Scientist: A tryptophan sits in a loop at the site we are looking at, on a DUF1877 family protein from Actinomycetes. The binder is an 86-residue minibinder.

The target sequence, possibly one domain of the protein, is: MGVTYDYFRAPDVEAASRALDSPRDSSMADFDAVAAKWVDPAVVLGKLVALIRDEPWNVDLAPLELCGDGAATEERLVCGLGQDLRDTLAGVDDNRTSELARGWAAVEELATVSDPVGDLVVDLIGLARRARAARDHLYVLMSL

The starting binder is: MSKKEAARVARRRIEEFKQHVSEEEVQKVVDLGDKAKLKQMLAMLPTLLDDATQGYEQAEPDPDLDREMKEFKKAVLRSMRLILKN

This is the structural model for those sequences.
Amino acid sequence: MGVTYDYFRAPDVEAASRALDSPRDSSMADFDAVAAKWVDPAVVLGKLVALIRDEPWNVDLAPLELCGDGAATEERLVCGLGQDLRDTLAGVDDNRTSELARGWAAVEELATVSDPVGDLVVDLIGLARRARAARDHLYVLMSL
Amino acid sequence: MSKKEAARVARRRIEEFKQHVSEEEVQKVVDLGDKAKLKQMLAMLPTLLDDATQGYEQAEPDPDLDREMKEFKKAVLRSMRLILKN
């Protein structure tokens, strides 16, 4: 129906790329994942990172890397997220989540989204903590 | 916004993509080696995609717009891949 972003953890690029081996409806079935419709990594997730770090947003806060040359179809793309972003999310104290959710909900890109932004902040932090504990990396599946 | 206005918004965002961040435009910037511009172009793509999709979802059913949106989404992904390779 629209653009979707699924954030997930995996041990390496080869494991993450297997998300594309499954049909769209089951791409995340074998992964620890957070569905984050409308939360693109470069801008919207980057703005959350900016809030966490108390910095102005810039495009380098959520850098994206292709998973190999061909971790894509015509409709889907898997990208790696940097370890600095994982560690930034994993390091957020639980007592900050309400403040972060309020600030993030105020960004222009989320103004028309009815989904609960606070739950998403908690879920993304949890995913990043689990990734760090497992020595996994974070990835995003973009399904257009 | 009316359903006709929604379709016009979707088409306008698609046209802005073609003019500024199409694969052809990205390739020109890759050839110049301007990595800062490539980062700016990457940041534009989600906004154009989200705005066009919002317009499309509010528009009346239209087989021509359906085809335009399908091709636009593929083209956005091609531009993203080209930027990220460089």

How do the two meet?

Colleague: That tryptophan is target W38. Binder helix 3 runs past it, also touching target V3, D40 and V59, while helix 4 lies against target leucines including L64, L77 and L144. Every structure and outcome here is computed, so better and worse refer to predictions rather than measured affinities. Each step is compared with the best design so far, the reference.

Scientist: What does Q54K, in binder helix 3, do?

Colleague: Predicted binding is stronger, and this becomes the reference. The glutamine has no lasting contact with the target. Lysine lies against target W38 and hydrogen-bonds to the backbone of target E109. Its build probably suits both jobs, with a hydrocarbon stem for the ring and an amino tip for a carbonyl.

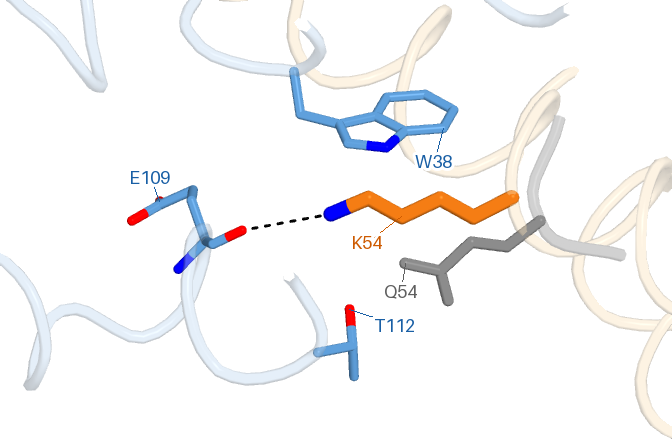
Binder swap Q54K, with the old side chain gray, the new one orange, and target W38, E109 and T112 blue. Throughout, dashed lines are the polar contacts of just the one model drawn; the text counts only contacts that most of the models share.

Scientist: And R81V, in binder helix 4?

Colleague: The calculation shows no clear preference, so the reference stays. Arginine rests against target A72, whereas valine only grazes target A72 and L77. Elsewhere, binder K73 gains a hydrogen bond to the backbone of target L144, and binder L77 parts from target L77. These changes may offset each other.

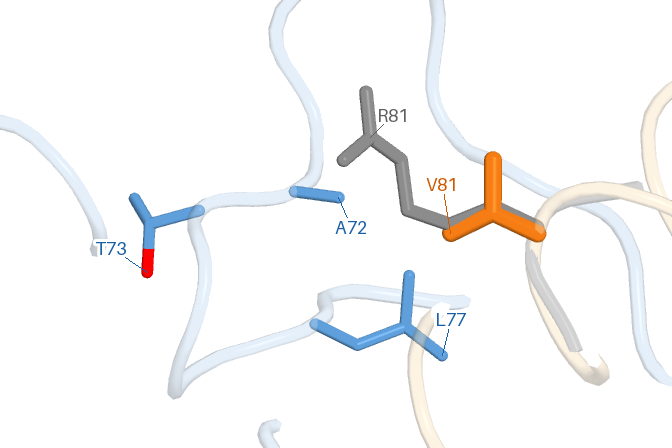
Binder swap R81V beside target A72, T73 and L77.

Scientist: What about K54L in helix 3?

Colleague: It is predicted to bind worse, so lysine stays. Leucine just brushes target T112, giving up target W38 and the E109 hydrogen bond. Binder T53 and E57 pick up target M1, but T53 loses target W38 and E57 loses its hydrogen bond to the target G2 backbone. Binder M80 also leaves target L77. Hydrophobic character alone seems insufficient at position 54.

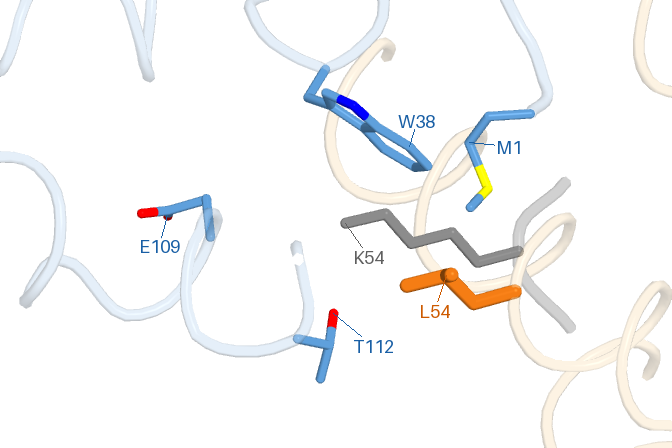
Binder swap K54L with target M1, W38, E109 and T112.

Scientist: How does K54T fare?

Colleague: The modelled interface deteriorates. Threonine finds no steady partner, and binder T53 again loses target W38. Its hydroxyl can donate a hydrogen bond, but the side chain is probably too short to reach where lysine does.

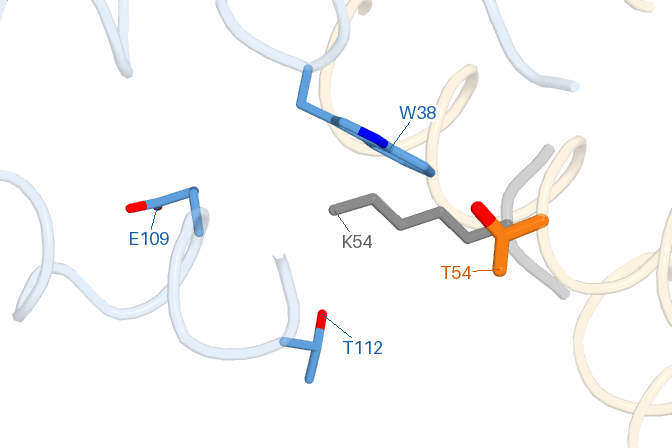
Binder swap K54T near target W38, E109 and T112.

Scientist: And K54H?

Colleague: That is disfavored by the calculation too, and the reference keeps K54. Histidine holds neither target W38 nor the E109 backbone. Taking glutamine, leucine, threonine and histidine together, I infer that this position benefits from lysine's combination of reach, flexibility and positive charge.

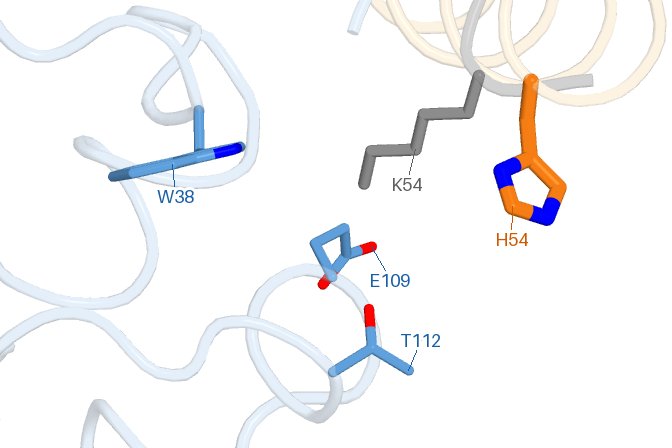
Binder swap K54H near target W38, E109 and T112.

Scientist: One turn back along helix 3, what happens with D50P?

Colleague: Predicted binding is about the same, and the swap is not kept. In the reference, binder D50 touches target W38 and hydrogen-bonds to target Y5, but sits near another negative charge, target D40. Proline removes that repulsion along with the contacts. Meanwhile binder K39, P46 and R81 gain contacts with target D60, V43 and L77, respectively. Gains and costs plausibly cancel.

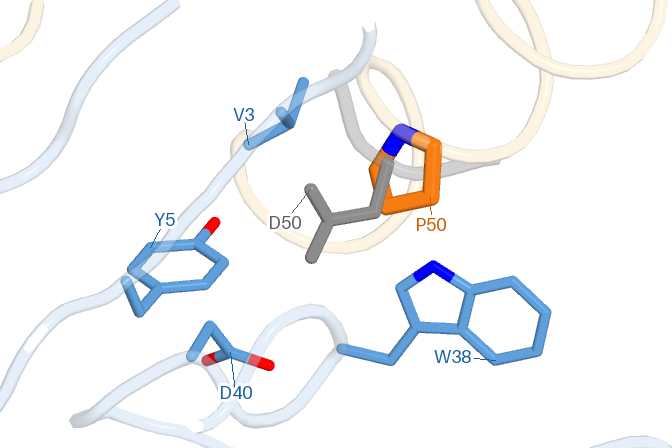
Binder swap D50P among target V3, Y5, W38 and D40.

Scientist: What about D50G?

Colleague: The modelled interface improves, so the reference now carries D50G/Q54K. Glycine hardly reaches target W38, while binder K39 and R81 again gain contacts with target D60 and L77. Relief of repulsion near target D40 is a likely benefit. Proline removes the charge too, but its ring and missing backbone NH can strain a helix, which might cancel that benefit.

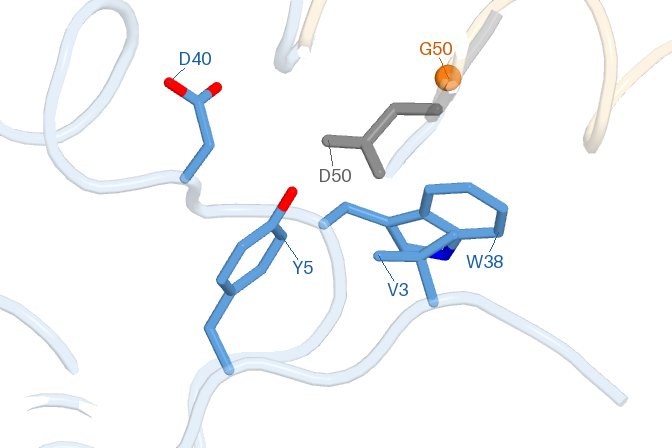
Binder swap D50G among target V3, Y5, W38 and D40.

Scientist: Farther along helix 3, what does E57L do?

Colleague: Predicted binding holds level, and E57 stays. Both side chains lie against target W38. Leucine cannot make glutamate's hydrogen bond to the target G2 backbone, but the bond from binder K54 to target E109, absent in the current reference model, returns. It may be an even trade.

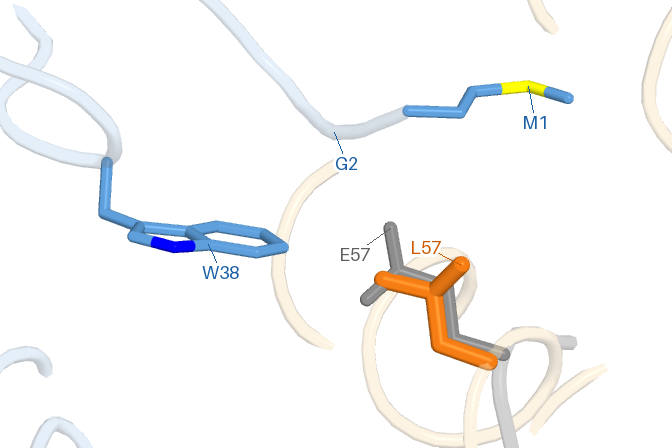
Binder swap E57L with target M1, G2 and W38.

Scientist: And P46F, in the same helix?

Colleague: It is favored by the calculation, making P46F/D50G/Q54K the reference. Proline touches only target D40, while phenylalanine spreads across target Y5, D40, P41, A42, L64 and M142, a largely nonpolar patch. Binder E57 gains a salt bridge to target K37, and binder K54 moves its hydrogen bond from target T112 to the E109 backbone. Packing is lost between binder K39 and target D60, and between binder M80 and target L77. Covering the patch may help, as may removing a proline from the helix.

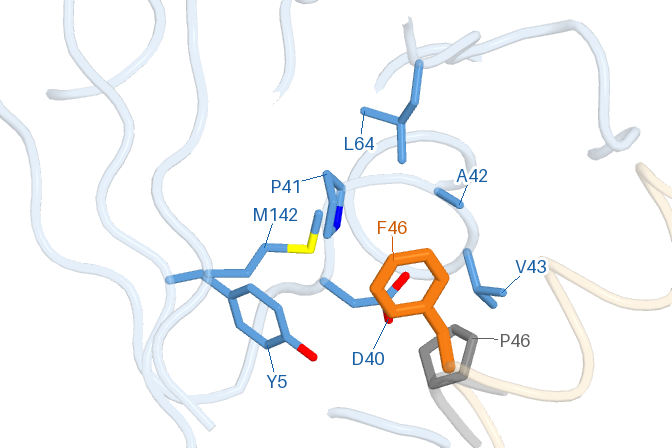
Binder swap P46F with target Y5, D40, P41, A42, V43, L64 and M142.

Scientist: In helix 4, what comes of K74R?

Colleague: The modelled interface is no better or worse, so lysine remains. Binder K74 already forms a salt bridge with target E74, and arginine bridges to target E75 as well. The extra pairing may add little because water competes for charged groups.

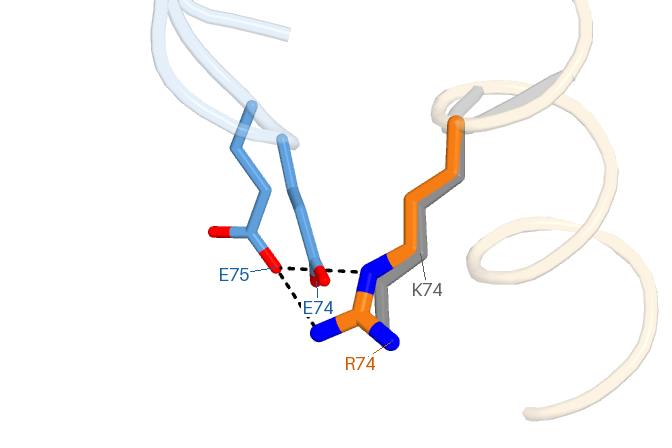
Binder swap K74R beside target E74 and E75.

Scientist: What about Q40V in helix 3?

Colleague: The calculation is indifferent, and the reference stands. Glutamine and valine both merely skim target V59, so this position probably has little hold on the target.

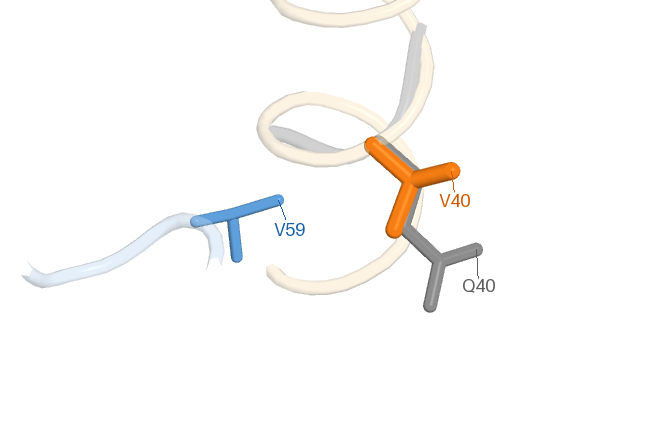
Binder swap Q40V beside target V59.

Scientist: How does R81P in helix 4 turn out?

Colleague: It is predicted to bind about as well, and is not carried forward. Proline keeps arginine's contact with target L77 but loses target A72. Binder V76 gains target L144, and binder M80 gains target L77 and M142. In return, binder L49 loses target L144 and binder L77 loses target R76. The packing seems to redistribute without net benefit.

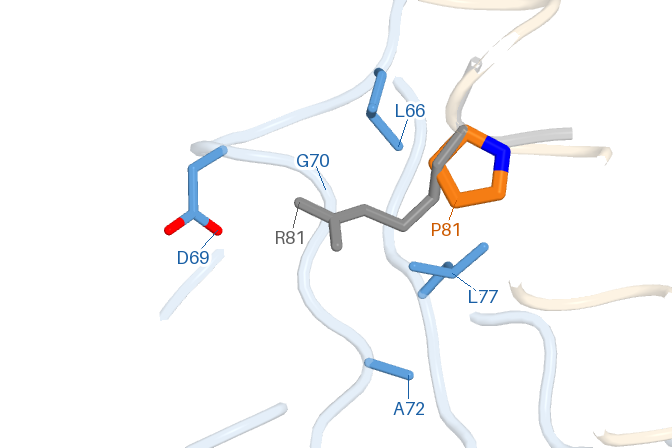
Binder swap R81P with target L66, D69, G70, A72 and L77.

Scientist: And T47I in helix 3?

Colleague: This step leaves predicted binding essentially unchanged, so T47 stays. Isoleucine settles against target V43, which threonine only grazes. That is a sensible nonpolar pairing, and the contacts do not explain why it brings no gain.

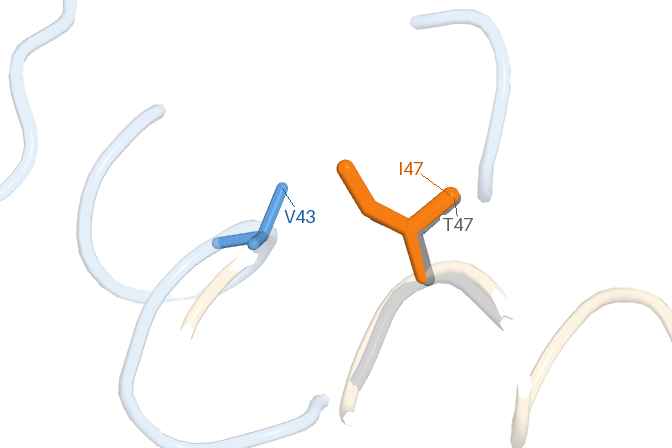
Binder swap T47I beside target V43.

Scientist: What does R81V do in the current reference?

Colleague: Again the calculation rates it about equal, and arginine stays. Binder R81 now rests against target A72 and L77, while valine makes only glancing contact with those and target L66. Close packing here appears dispensable.

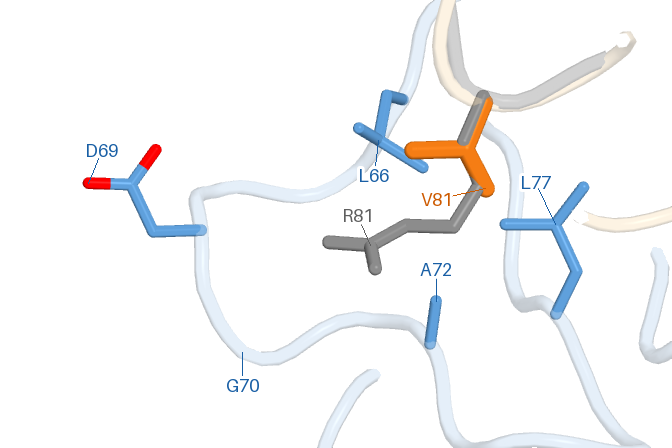
Binder swap R81V with target L66, D69, G70, A72 and L77.

Scientist: And R81A?

Colleague: Predicted binding is much the same, with no change of reference. Alanine has no steady target contact, though binder L77 picks up target E74. Since valine, proline and alanine all match arginine, this side chain probably contributes little.

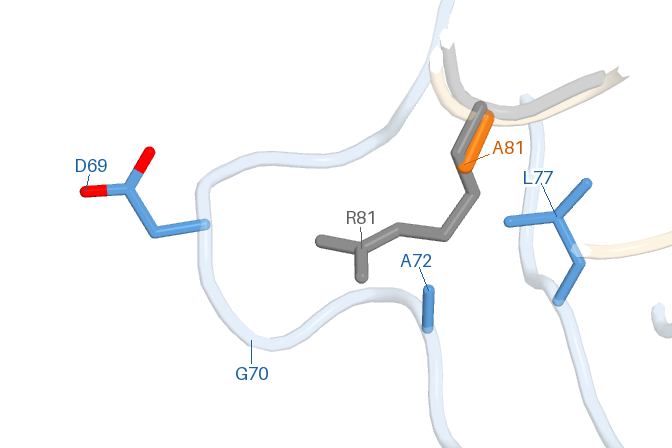
Binder swap R81A with target D69, G70, A72 and L77.

Scientist: Back in helix 3, what about K39R?

Colleague: It is neither favored nor disfavored by the calculation, so K39 remains. Both residues form a salt bridge with target D60. Arginine leans on D60 instead of target V59, and binder M80 gains target L77 and M142. The preserved charge pair may be why they are interchangeable.

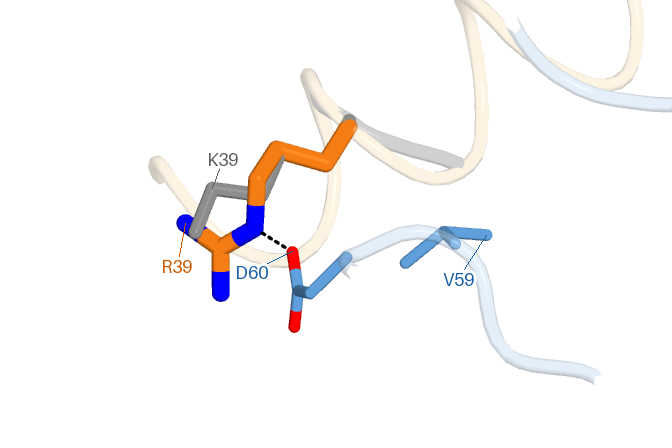
Binder swap K39R beside target V59 and D60.

Scientist: What happens with K73L in helix 4?

Colleague: The modelled interface comes out even, and the swap is set aside. Leucine keeps lysine's contact with target L144 and exchanges target V3 for M1 and G2. Binder Y56 and K70 also reach target M1, but binder L49, T53 and L77 lose target L144, V3 and R76, respectively. Contact appears to shift toward the tip of the target's N-terminus without adding up to more.

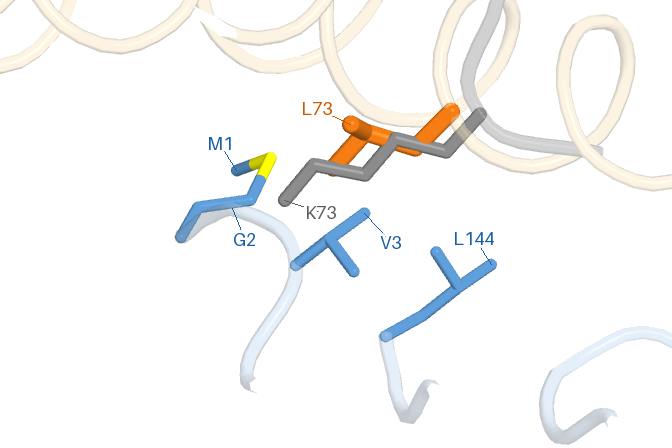
Binder swap K73L with target M1, G2, V3 and L144.

Scientist: And F46L in helix 3?

Colleague: Predicted binding is about equal, and the reference keeps F46. Of phenylalanine's partners, leucine retains only target D40, while binder V76, L77 and M80 gain target L144, E74 and L77, respectively. Proline also touches only D40, so the ring's broad coverage cannot by itself explain the ranking. Helix 4 may compensate, or both phenylalanine and leucine may suit helix 3 better than proline.

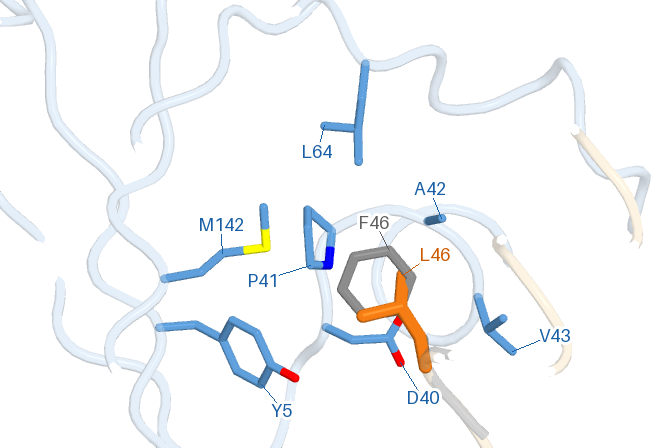
Binder swap F46L with target Y5, D40, P41, A42, V43, L64 and M142.

Scientist: Which design ranks best overall?

Colleague: The one carrying P46F/D50G/Q54K. It is predicted to bind far better than the start, and its interface is modelled with confidence.

Its sequence is: MSKKEAARVARRRIEEFKQHVSEEEVQKVVDLGDKAKLKQMLAMLFTLLGDATKGYEQAEPDPDLDREMKEFKKAVLRSMRLILKN

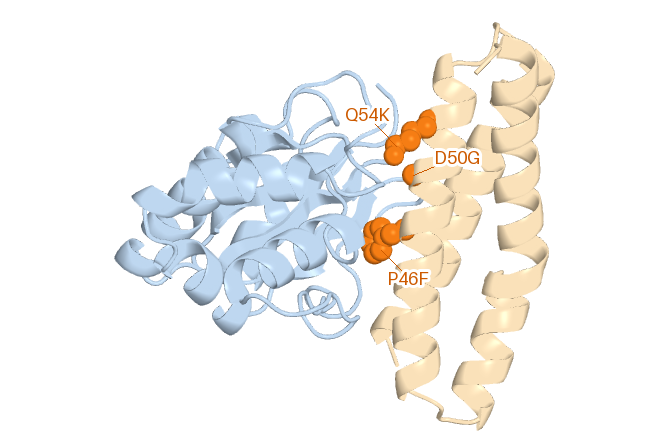
The whole final complex, with the target pale blue, the binder pale orange, and the side chains changed by P46F/D50G/Q54K as orange spheres.

Scientist: So what does this target want from a binder?

Colleague: The predictions are most selective along binder helix 3. They favor lysine at 54, reaching target W38 and the E109 backbone, and glycine at 50, near target D40. At 46 they favor a sizeable hydrophobic residue, with leucine doing about as well as phenylalanine.

Around these, binder T53 and E57 flank target W38, binder L49, K73 and L77 gather on target L144, and binder L84 and K85 meet target L64 and L66. Lysine or arginine serves at binder 39 and 74, opposite target D60 and E74. Binder positions 40, 47, 57, 73 and 81 tolerate the swaps tried without gaining from them.

The predictions argue against proline at binder 46, against aspartate or proline at 50, and against glutamine, leucine, threonine or histidine in place of the long, positively charged side chain at 54.